The target is subunit B of succinyl-CoA:3-ketoacid coenzyme A transferase from a Bacillota bacterium.

Target sequence: MDATILGALEVDQTGSIANWAIPFAEGKYLPGMGGAMDLVGGARKVIAILQHCDKQGGSKILRTCSLPLTGRGVVSTIITELAVFRVDSEGLVLEELTEDMTVEELRSVTDAEFRVPPGGPRRYDTGA

Starting nanobody, numbered sequentially along the chain: EVQLVESGGGLVQAGGSLRLSCVASGINARLRAMAWYRQPPGNERDWVATIILRDTGYADSVKGRFTVSRDNAKNTLYLQMNSLEPEDTATYYCWDMINGIWGQGTLVTVSS

Predicted starting complex, target first:
Amino acid sequence: MDATILGALEVDQTGSIANWAIPFAEGKYLPGMGGAMDLVGGARKVIAILQHCDKQGGSKILRTCSLPLTGRGVVSTIITELAVFRVDSEGLVLEELTEDMTVEELRSVTDAEFRVPPGGPRRYDTGA
Amino acid sequence: EVQLVESGGGLVQAGGSLRLSCVASGINARLRAMAWYRQPPGNERDWVATIILRDTGYADSVKGRFTVSRDNAKNTLYLQMNSLEPEDTATYYCWDMINGIWGQGTLVTVSS
């Protein structure tokens, strides 16, 4: 199954994404941008990859995107340097959290609402 | 800020193997979304392999010969290169998709 990988300026809890301005700064190549990059995984999915906060400390993971959308409700997975979220019909689920951060600390830097699965999010390096 | 340092390049005969390493350091340096690219002499940088969470992808030219992996405890990304061909000669770079940072590269030369 294929996955589409997108860089983003913003993504929100409905899976909508805005990436109008820039794919990636100096390394402007996205694997699969204009070409196919197929990841071996589950069903077809759209993965948004971005830094969690902007330079001013504001969340790029929003309740609602503030910029014109590139795609509405298309993102299934959001990956930042702090966390991994899955997008489902009810919003975001926190699937993974960086080891040195608590869920409360993550909420303090995340504008979007998200649910925590039973047993909590997994650690990044324990997914063996 | 995040820094990436590649190593493990060198001269190898065709048919041989090398393992490249990319060590990430810095605040929030994590290997959740990483790729390897290569730049043959006099050519543009080409995609080689990607690892995002547990999923991997490879360029057709390297499928079955190259394997990307990581060791999160060492914050190190690897590229195992087997059955090397002269056409694999290039400078190899790791790339952090989240932070938009490239390493400085490591040269691989495959002689016939």
């Amino acid at each position: 199954m294929d996955a589409t990988i997108l860089g983003a300026l913003e993504v929100d809890q409905t899976g909508s994404i805005a990436n109008w301005a820039i794919p990636f700064a100096e390394g402007k190549y996205l694997p699969g941008m204009g070409g196919a990059m197929d990841l071996v995984g589950g069903a077809r999915k759209v993965i948004a990859i971005l830094q969690h906060c902007d330079k001013q400390g504001g969340s790029k993971i929003l309740r609602t995107c503030s910029l014109p959308l590139t795609g509405r409700g298309v993102v299934s997975t959001i990956i930042t340097e702090l966390a991994v979220f899955r997008v489902d019909s009810e919003g975001l689920v926190l699937e993974e959290l960086t080891e040195d951060m608590t869920v409360e600390e993550l909420r303090s830097v995340t504008d979007a609402e998200f649910r925590v699965p039973p047993g909590g999010p997994r650690r990044y390096d324990t997914g063996a | 800020e995040v820094q990436l340092v590649e190593s493990g390049g060198g001269l190898v005969q065709a048919g041989g193997s090398l393992r490249l390493s990319c060590v990430a350091s810095g605040i929030n340096a994590r290997l959740r979304a990483m790729a390897w690219y290569r730049q043959p002499p006099g050519n543009e940088r080409d995609w080689v392999a990607t690892i995002i969470l547990r999923d991997t992808g490879y360029a057709d030219s390297v499928k079955g010969r190259f394997t990307v992996s990581r060791d999160n405890a060492k914050n190190t990304l690897y590229l195992q290169m087997n059955s090397l061909e002269p056409e694999d000669t290039a400078t190899y770079y790791c790339w952090d998709m989240i932070n938009g940072i490239w390493g400085q590269g490591t040269l691989v030369t495959v002689s016939s």

All structures and binding effects described here are computed predictions, not measurements.

Problem. Would the binder's CDR2 mutant I52L be preferred over the starting design for engaging the target?

Solution. No, the starting design is predicted to bind far better and remains the incumbent. Its I52 rests against target I5, while the mutant cannot be placed reliably. Leucine is just as large and hydrophobic, so the position of the side chain's branch may matter.

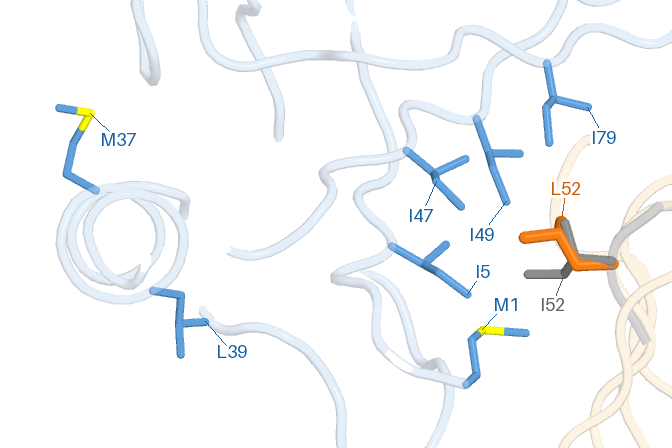
I52L near target I5, M37 and I47, with the old side chain gray, the new one orange and target residues blue. Each close-up shows one of several predicted models, with close polar atoms joined by dashes; some don't hold up in repeat predictions, and the text doesn't count them.

Problem. Should I98R, in CDR3, go into an affinity-maturation round?

Solution. No, it is predicted to undermine binding severely. Binder I98 nestles against target I49, T80 and E81, but the mutant yields no trustworthy complex. Although arginine might seem a partner for E81, this spot probably needs a compact nonpolar group.

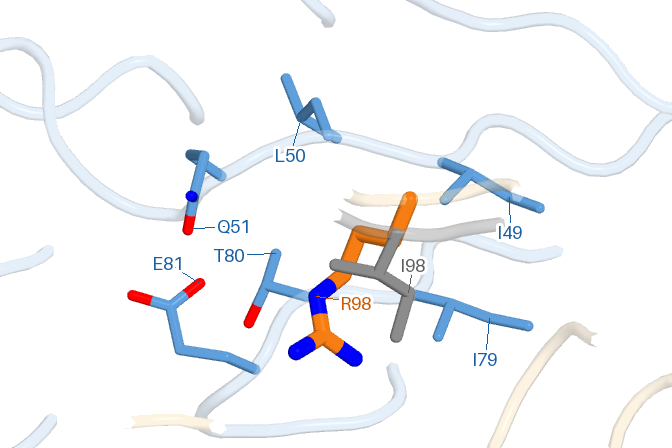
I98R beside target I49, T80 and E81.

Problem. Is the CDR1 replacement A33M a gain, a loss or neutral for binding?

Solution. A large predicted loss. The methyl group of binder A33 touches target I49, and with methionine the binding mode becomes uncertain. There may be no room for a longer side chain.

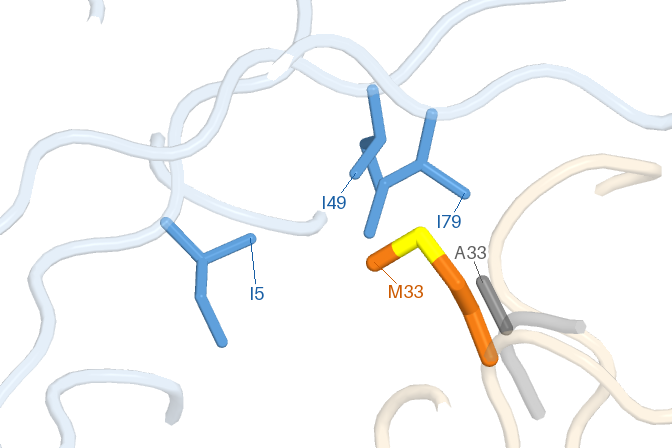
A33M with target I5, I49 and I79.

Problem. What does L31I, in CDR1, do to the binder's affinity?

Solution. It raises the predicted affinity, and this mutant becomes the incumbent. Binder I31 keeps leucine's backbone hydrogen bond to target Y124 and also leans against that residue, while binder N28 reaches target L82. Isoleucine branches close to the backbone, which may help settle the loop against the tyrosine.

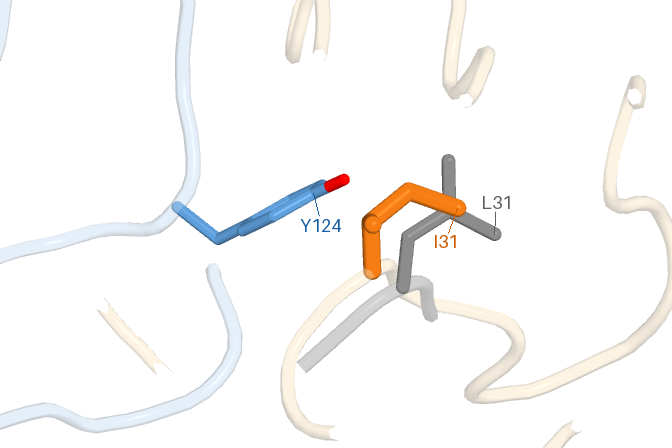
L31I next to target Y124.

Problem. Does R30K, in CDR1, weaken binding?

Solution. No, predicted binding is about the same, and the incumbent stays. Binder R30 forms salt bridges with target E99 and D100 and lies against Y124; lysine keeps only the Y124 contact. Binder N28 also leaves target L82, and binder N72 loses its hydrogen bond to Y124. The salt bridges apparently add little, perhaps because water competes for these charges.

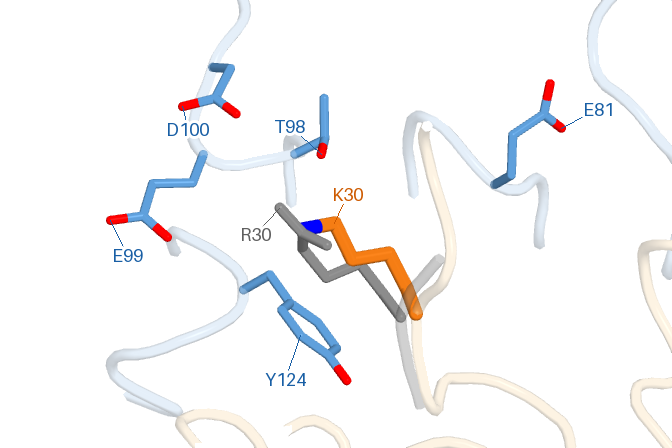
R30K with target E99, D100 and Y124.

Problem. Would the CDR2 mutant I52R be preferred over the incumbent?

Solution. No, the incumbent is expected to bind far better. In place of binder I52's contact with target I5, the mutant offers no dependable binding arrangement. A long, charged side chain plausibly suits these hydrophobic surroundings poorly and, like leucine, lacks isoleucine's shape.

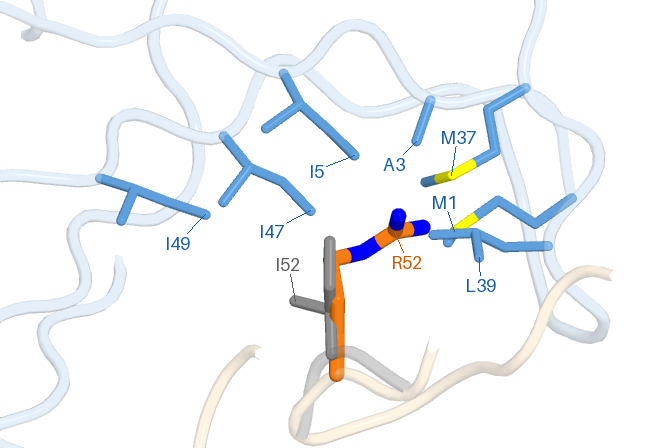
I52R laid onto the earlier design's pose, near target I5, M37, L39 and I47.

Problem. Should M97F, in CDR3, be included in affinity maturation?

Solution. It is optional: predicted binding is essentially unaffected, and the incumbent keeps methionine. Either side chain contacts target I49, so one hydrophobic group seems to stand in for another. Binder I98 gains a backbone hydrogen bond to target Q51, while binder N28 loses touch with target L82.

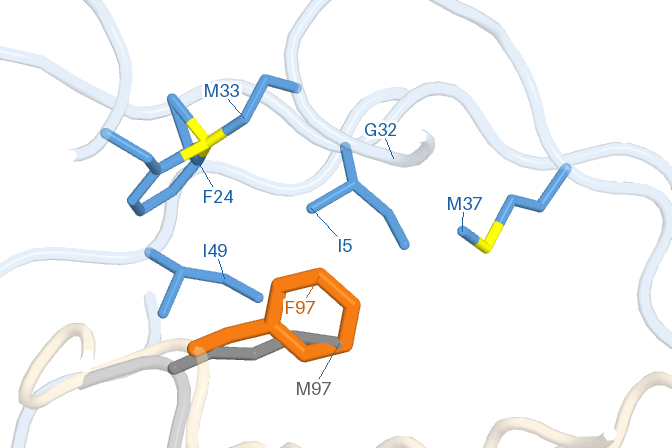
M97F among target I5, M37 and I49.

Problem. How should the CDR3 mutant N99Y be labelled: gain, loss or neutral?

Solution. A predicted gain, making it the new incumbent. Binder N99 hydrogen-bonds to target Q51, whereas tyrosine lies against both Q51 and E81. Covering these loop residues with a broad ring may be worth more than the hydrogen bond. The gain comes despite binder N28 parting from target L82.

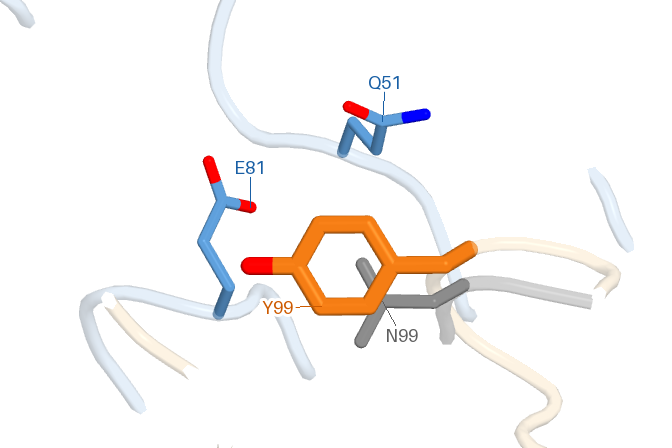
N99Y beside target Q51 and E81.

Problem. What do the CDR3 replacements M97F and G100Q together do to affinity?

Solution. They raise it in the prediction, and both pass into the incumbent. Binder F97 now touches target I5 as well as I49, extending the hydrophobic contact. Position 100 of the binder makes no lasting contact as either residue, though glutamine could stiffen the loop. M97F alone was neutral before N99Y was adopted, so neither replacement can be credited separately.

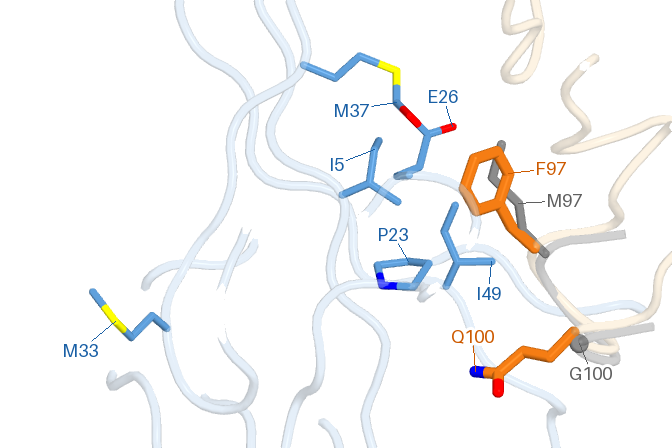
M97F and G100Q, with target I5, P23, M37 and I49.

Problem. Does I98S, in CDR3, weaken binding?

Solution. Yes, predicted binding falls sharply. Binder I98 fits against target I49, Q51, T80 and E81, while serine makes only a backbone hydrogen bond with Q51. The nanobody shifts, and its R30 and I31 lose their hold on target Y124, although R30 finds other partners. Serine is probably too small and polar to fill the space.

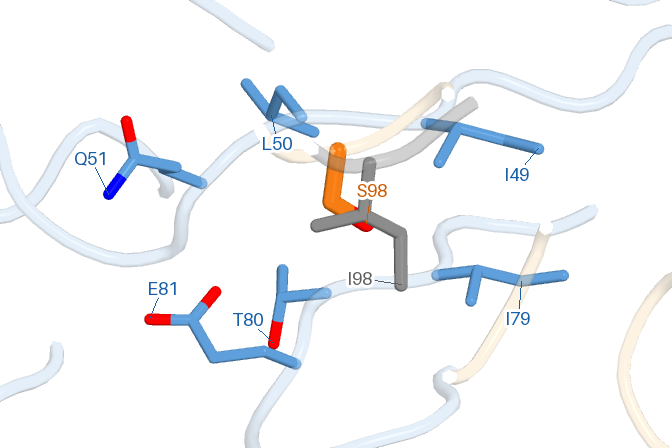
I98S with target I49, Q51, T80 and E81.

Problem. Would the CDR1 mutant A33I engage the target better than the incumbent?

Solution. No, it is predicted to bind far worse. Isoleucine adds target I5 to alanine's contact with I49, but the pose moves. Despite new contacts elsewhere, binder R32 comes away from target Y124 and binder T50 from target M37. As with methionine, the bulk seems more than this position can hold.

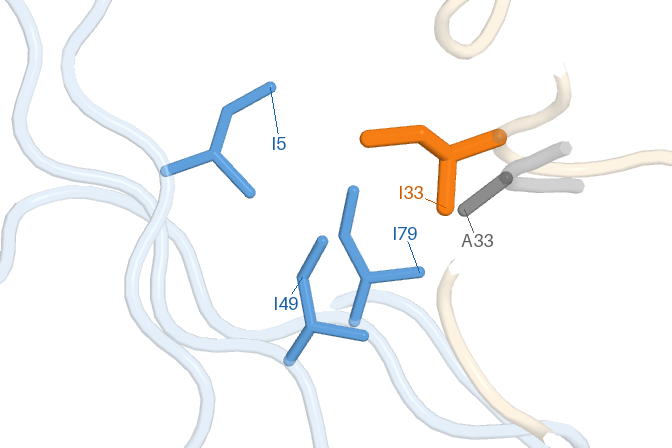
A33I near target I5, I49 and I79.

Problem. Does I31R, in CDR1, belong in a maturation round?

Solution. No, it is expected to damage binding badly. Binder I31's backbone hydrogen bond to target Y124 disappears, and arginine finds no stable partner. Also lost are binder R32's salt bridge to target E96, binder N72's hydrogen bond to Y124 and binder N28's contact with target E81. A hydrophobic residue here may support the loop's shape.

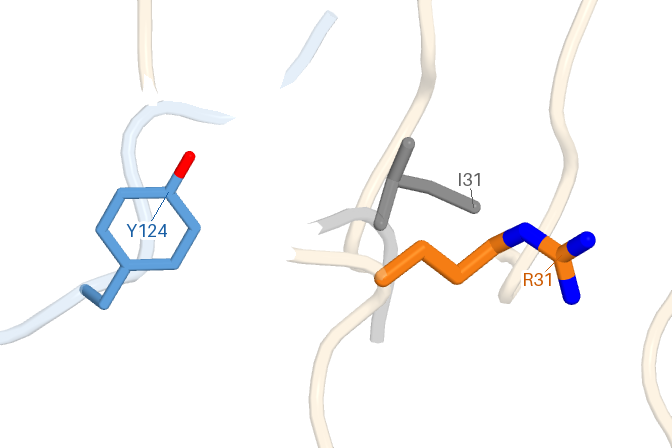
I31R alongside target Y124.

Problem. Is T50Y, in CDR2, a gain, a loss or neutral?

Solution. Neutral by prediction, so the incumbent stands. Binder T50 touches target M37, whereas tyrosine meets target L30 in a shifted pose. Binder R32 trades target I79 for E81, and binder R30 loses its salt bridge to target D100. These exchanges appear to balance out.

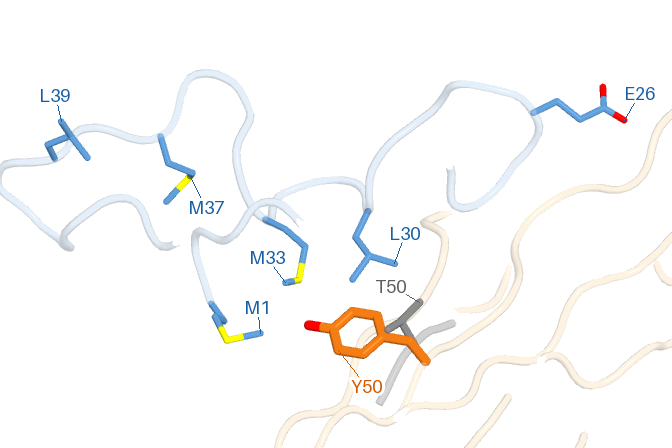
T50Y with target L30, M33 and M37.

Problem. What happens to affinity with L53A in CDR2 plus F97I in CDR3?

Solution. The predicted affinity drops steeply. Binder L53 covers target strand residues I79 and V84, but alanine only grazes I79. Binder I97 keeps target I49 and swaps I5 for L30. Both replacements shrink a hydrophobic side chain, which probably loosens the fit despite added contacts elsewhere, but their shares of the loss are unknown.

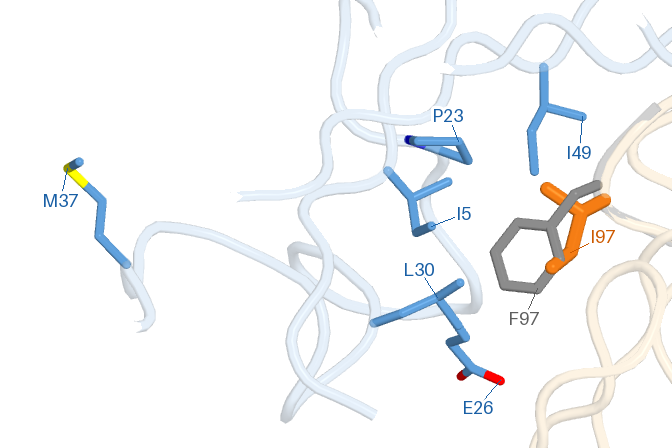
F97I among target I5, L30, M37 and I49.

Problem. Is binding weakened by I98F, in CDR3?

Solution. Yes, greatly, according to the prediction. Phenylalanine keeps isoleucine's contacts with target I49, T80 and E81, gives up Q51 and reaches L50 and I79. The binder is displaced, its N28 leaving target E81 and its R30 leaving target D100 and Y124. Given the arginine and serine results, this position seems to demand the right size and shape as well as hydrophobicity.

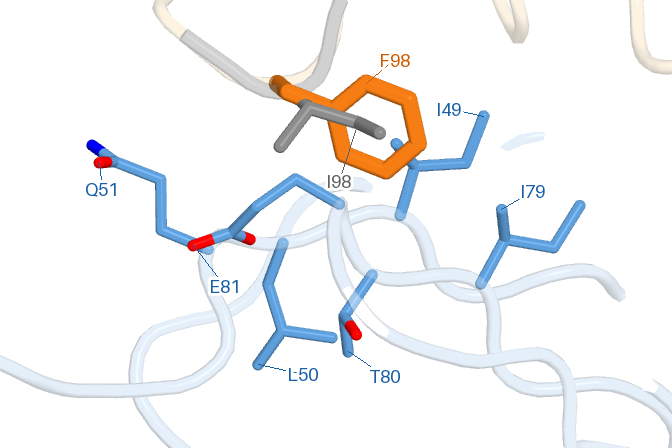
I98F with target I49, L50, Q51, I79 and E81.

Problem. Would a mutant with A33P in CDR1 and Y99N in CDR3 be preferred over the incumbent?

Solution. No, the incumbent has much stronger predicted binding. Proline touches target I79 as well as I49, and binder N99 returns to hydrogen-bonding with target Q51, giving up E81. The pose changes, binder R32 loses target I79, E96 and Y124, and binder R54 takes over the E96 salt bridge. Proline may distort CDR1, but Y99N also undoes an earlier gain, so either could contribute.

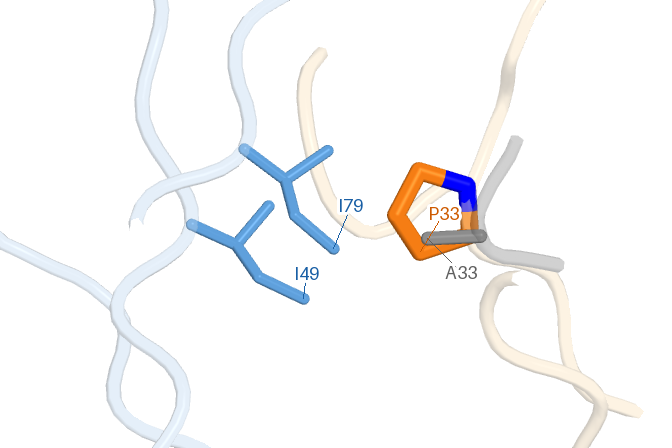
A33P beside target I49 and I79.

Problem. Should R32W in CDR1 and I98L in CDR3 go forward together into maturation?

Solution. No, the pair is predicted to impair binding heavily. Tryptophan adds target A83 and V84 to arginine's partners but cannot form the salt bridge to E96, which passes to binder R54. Leucine retains isoleucine's contacts and adds target L50. As the binder shifts, its A33 loses target I49, its N72 the hydrogen bond to target Y124, and its Y99 target E81. Either replacement might cause this poorer seating.

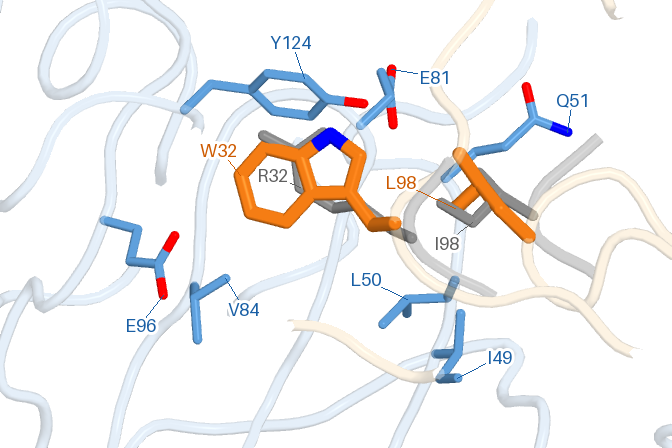
R32W and I98L, with target I49, Q51, V84, E96 and Y124.

Problem. Does the CDR2 mutant D55Y count as a gain, a loss or neutral?

Solution. A predicted loss. Binder D55 touches target L39, and tyrosine spreads further, onto G41, G42 and I47. However, the backbone hydrogen bond between binder framework residue A73 and target T126 disappears. That, or the removal of a negative charge near target K45, may outweigh the added surface; the contacts do not settle it.

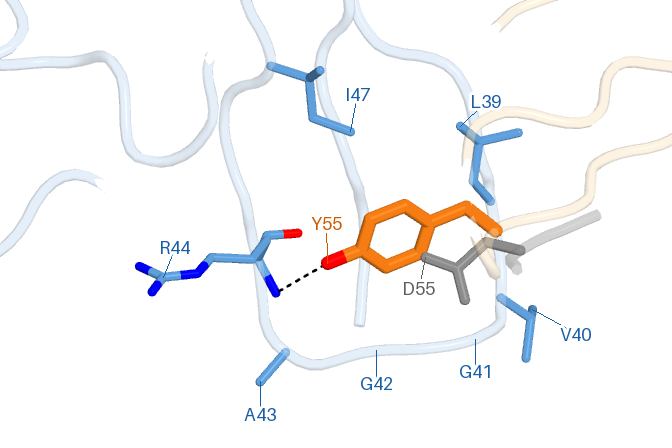
D55Y near target L39, G41, G42 and I47.

Problem. What does R54K, in CDR2, do to affinity?

Solution. Nothing meaningful: predicted affinity holds steady, and the incumbent is kept. Binder R54 sits near target R122, a like charge, whereas lysine has no consistent contact. Binder A73 also picks up target G127. Any repulsion from R122 is apparently mild.

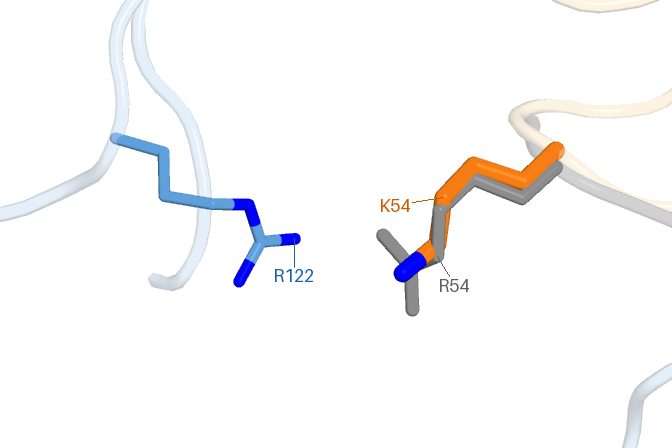
R54K close to target R122.

The best design overall carries L31I, M97F, N99Y and G100Q. It has a confidently modelled interface and is predicted to bind far better than the starting nanobody.

Final sequence: EVQLVESGGGLVQAGGSLRLSCVASGINARIRAMAWYRQPPGNERDWVATIILRDTGYADSVKGRFTVSRDNAKNTLYLQMNSLEPEDTATYYCWDFIYQIWGQGTLVTVSS

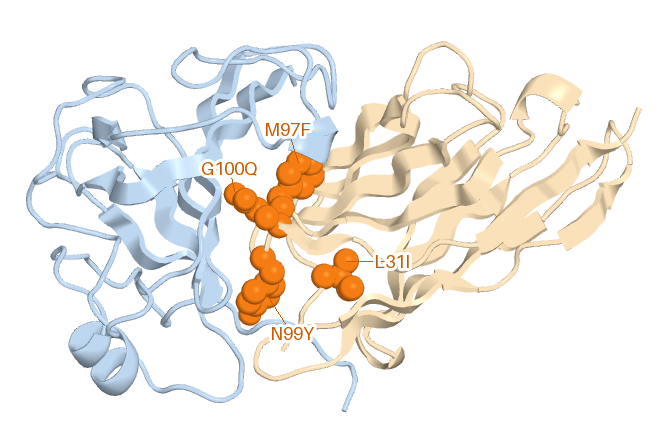
The whole final complex, with the target pale blue, the binder pale orange and side chains that differ from the start as orange spheres.

The predictions favor a binder that fits closely over the target's hydrophobic strand residues I5, I49, I79 and V84. That means isoleucine at binder positions 52 and 98, a small alanine at 33, and probably sizeable nonpolar side chains at 53 and 97. Along the neighbouring loops, they favor isoleucine at binder position 31, with its backbone bonded to target Y124, and tyrosine at 99 over target Q51 and E81. Binder R32, which pairs with target E96, is worth keeping, though it was never replaced alone, and Q100 is supported only together with F97.

Binder positions 30 and 54 accept lysine, and 50 accepts tyrosine, without predicted benefit. The changes to avoid are arginine at 31, 52 or 98, extra bulk at 33, tyrosine at 55, and reshaping of I52 or I98. Touching more of the target is a poor bargain in these predictions when it unsettles the rest of the interface.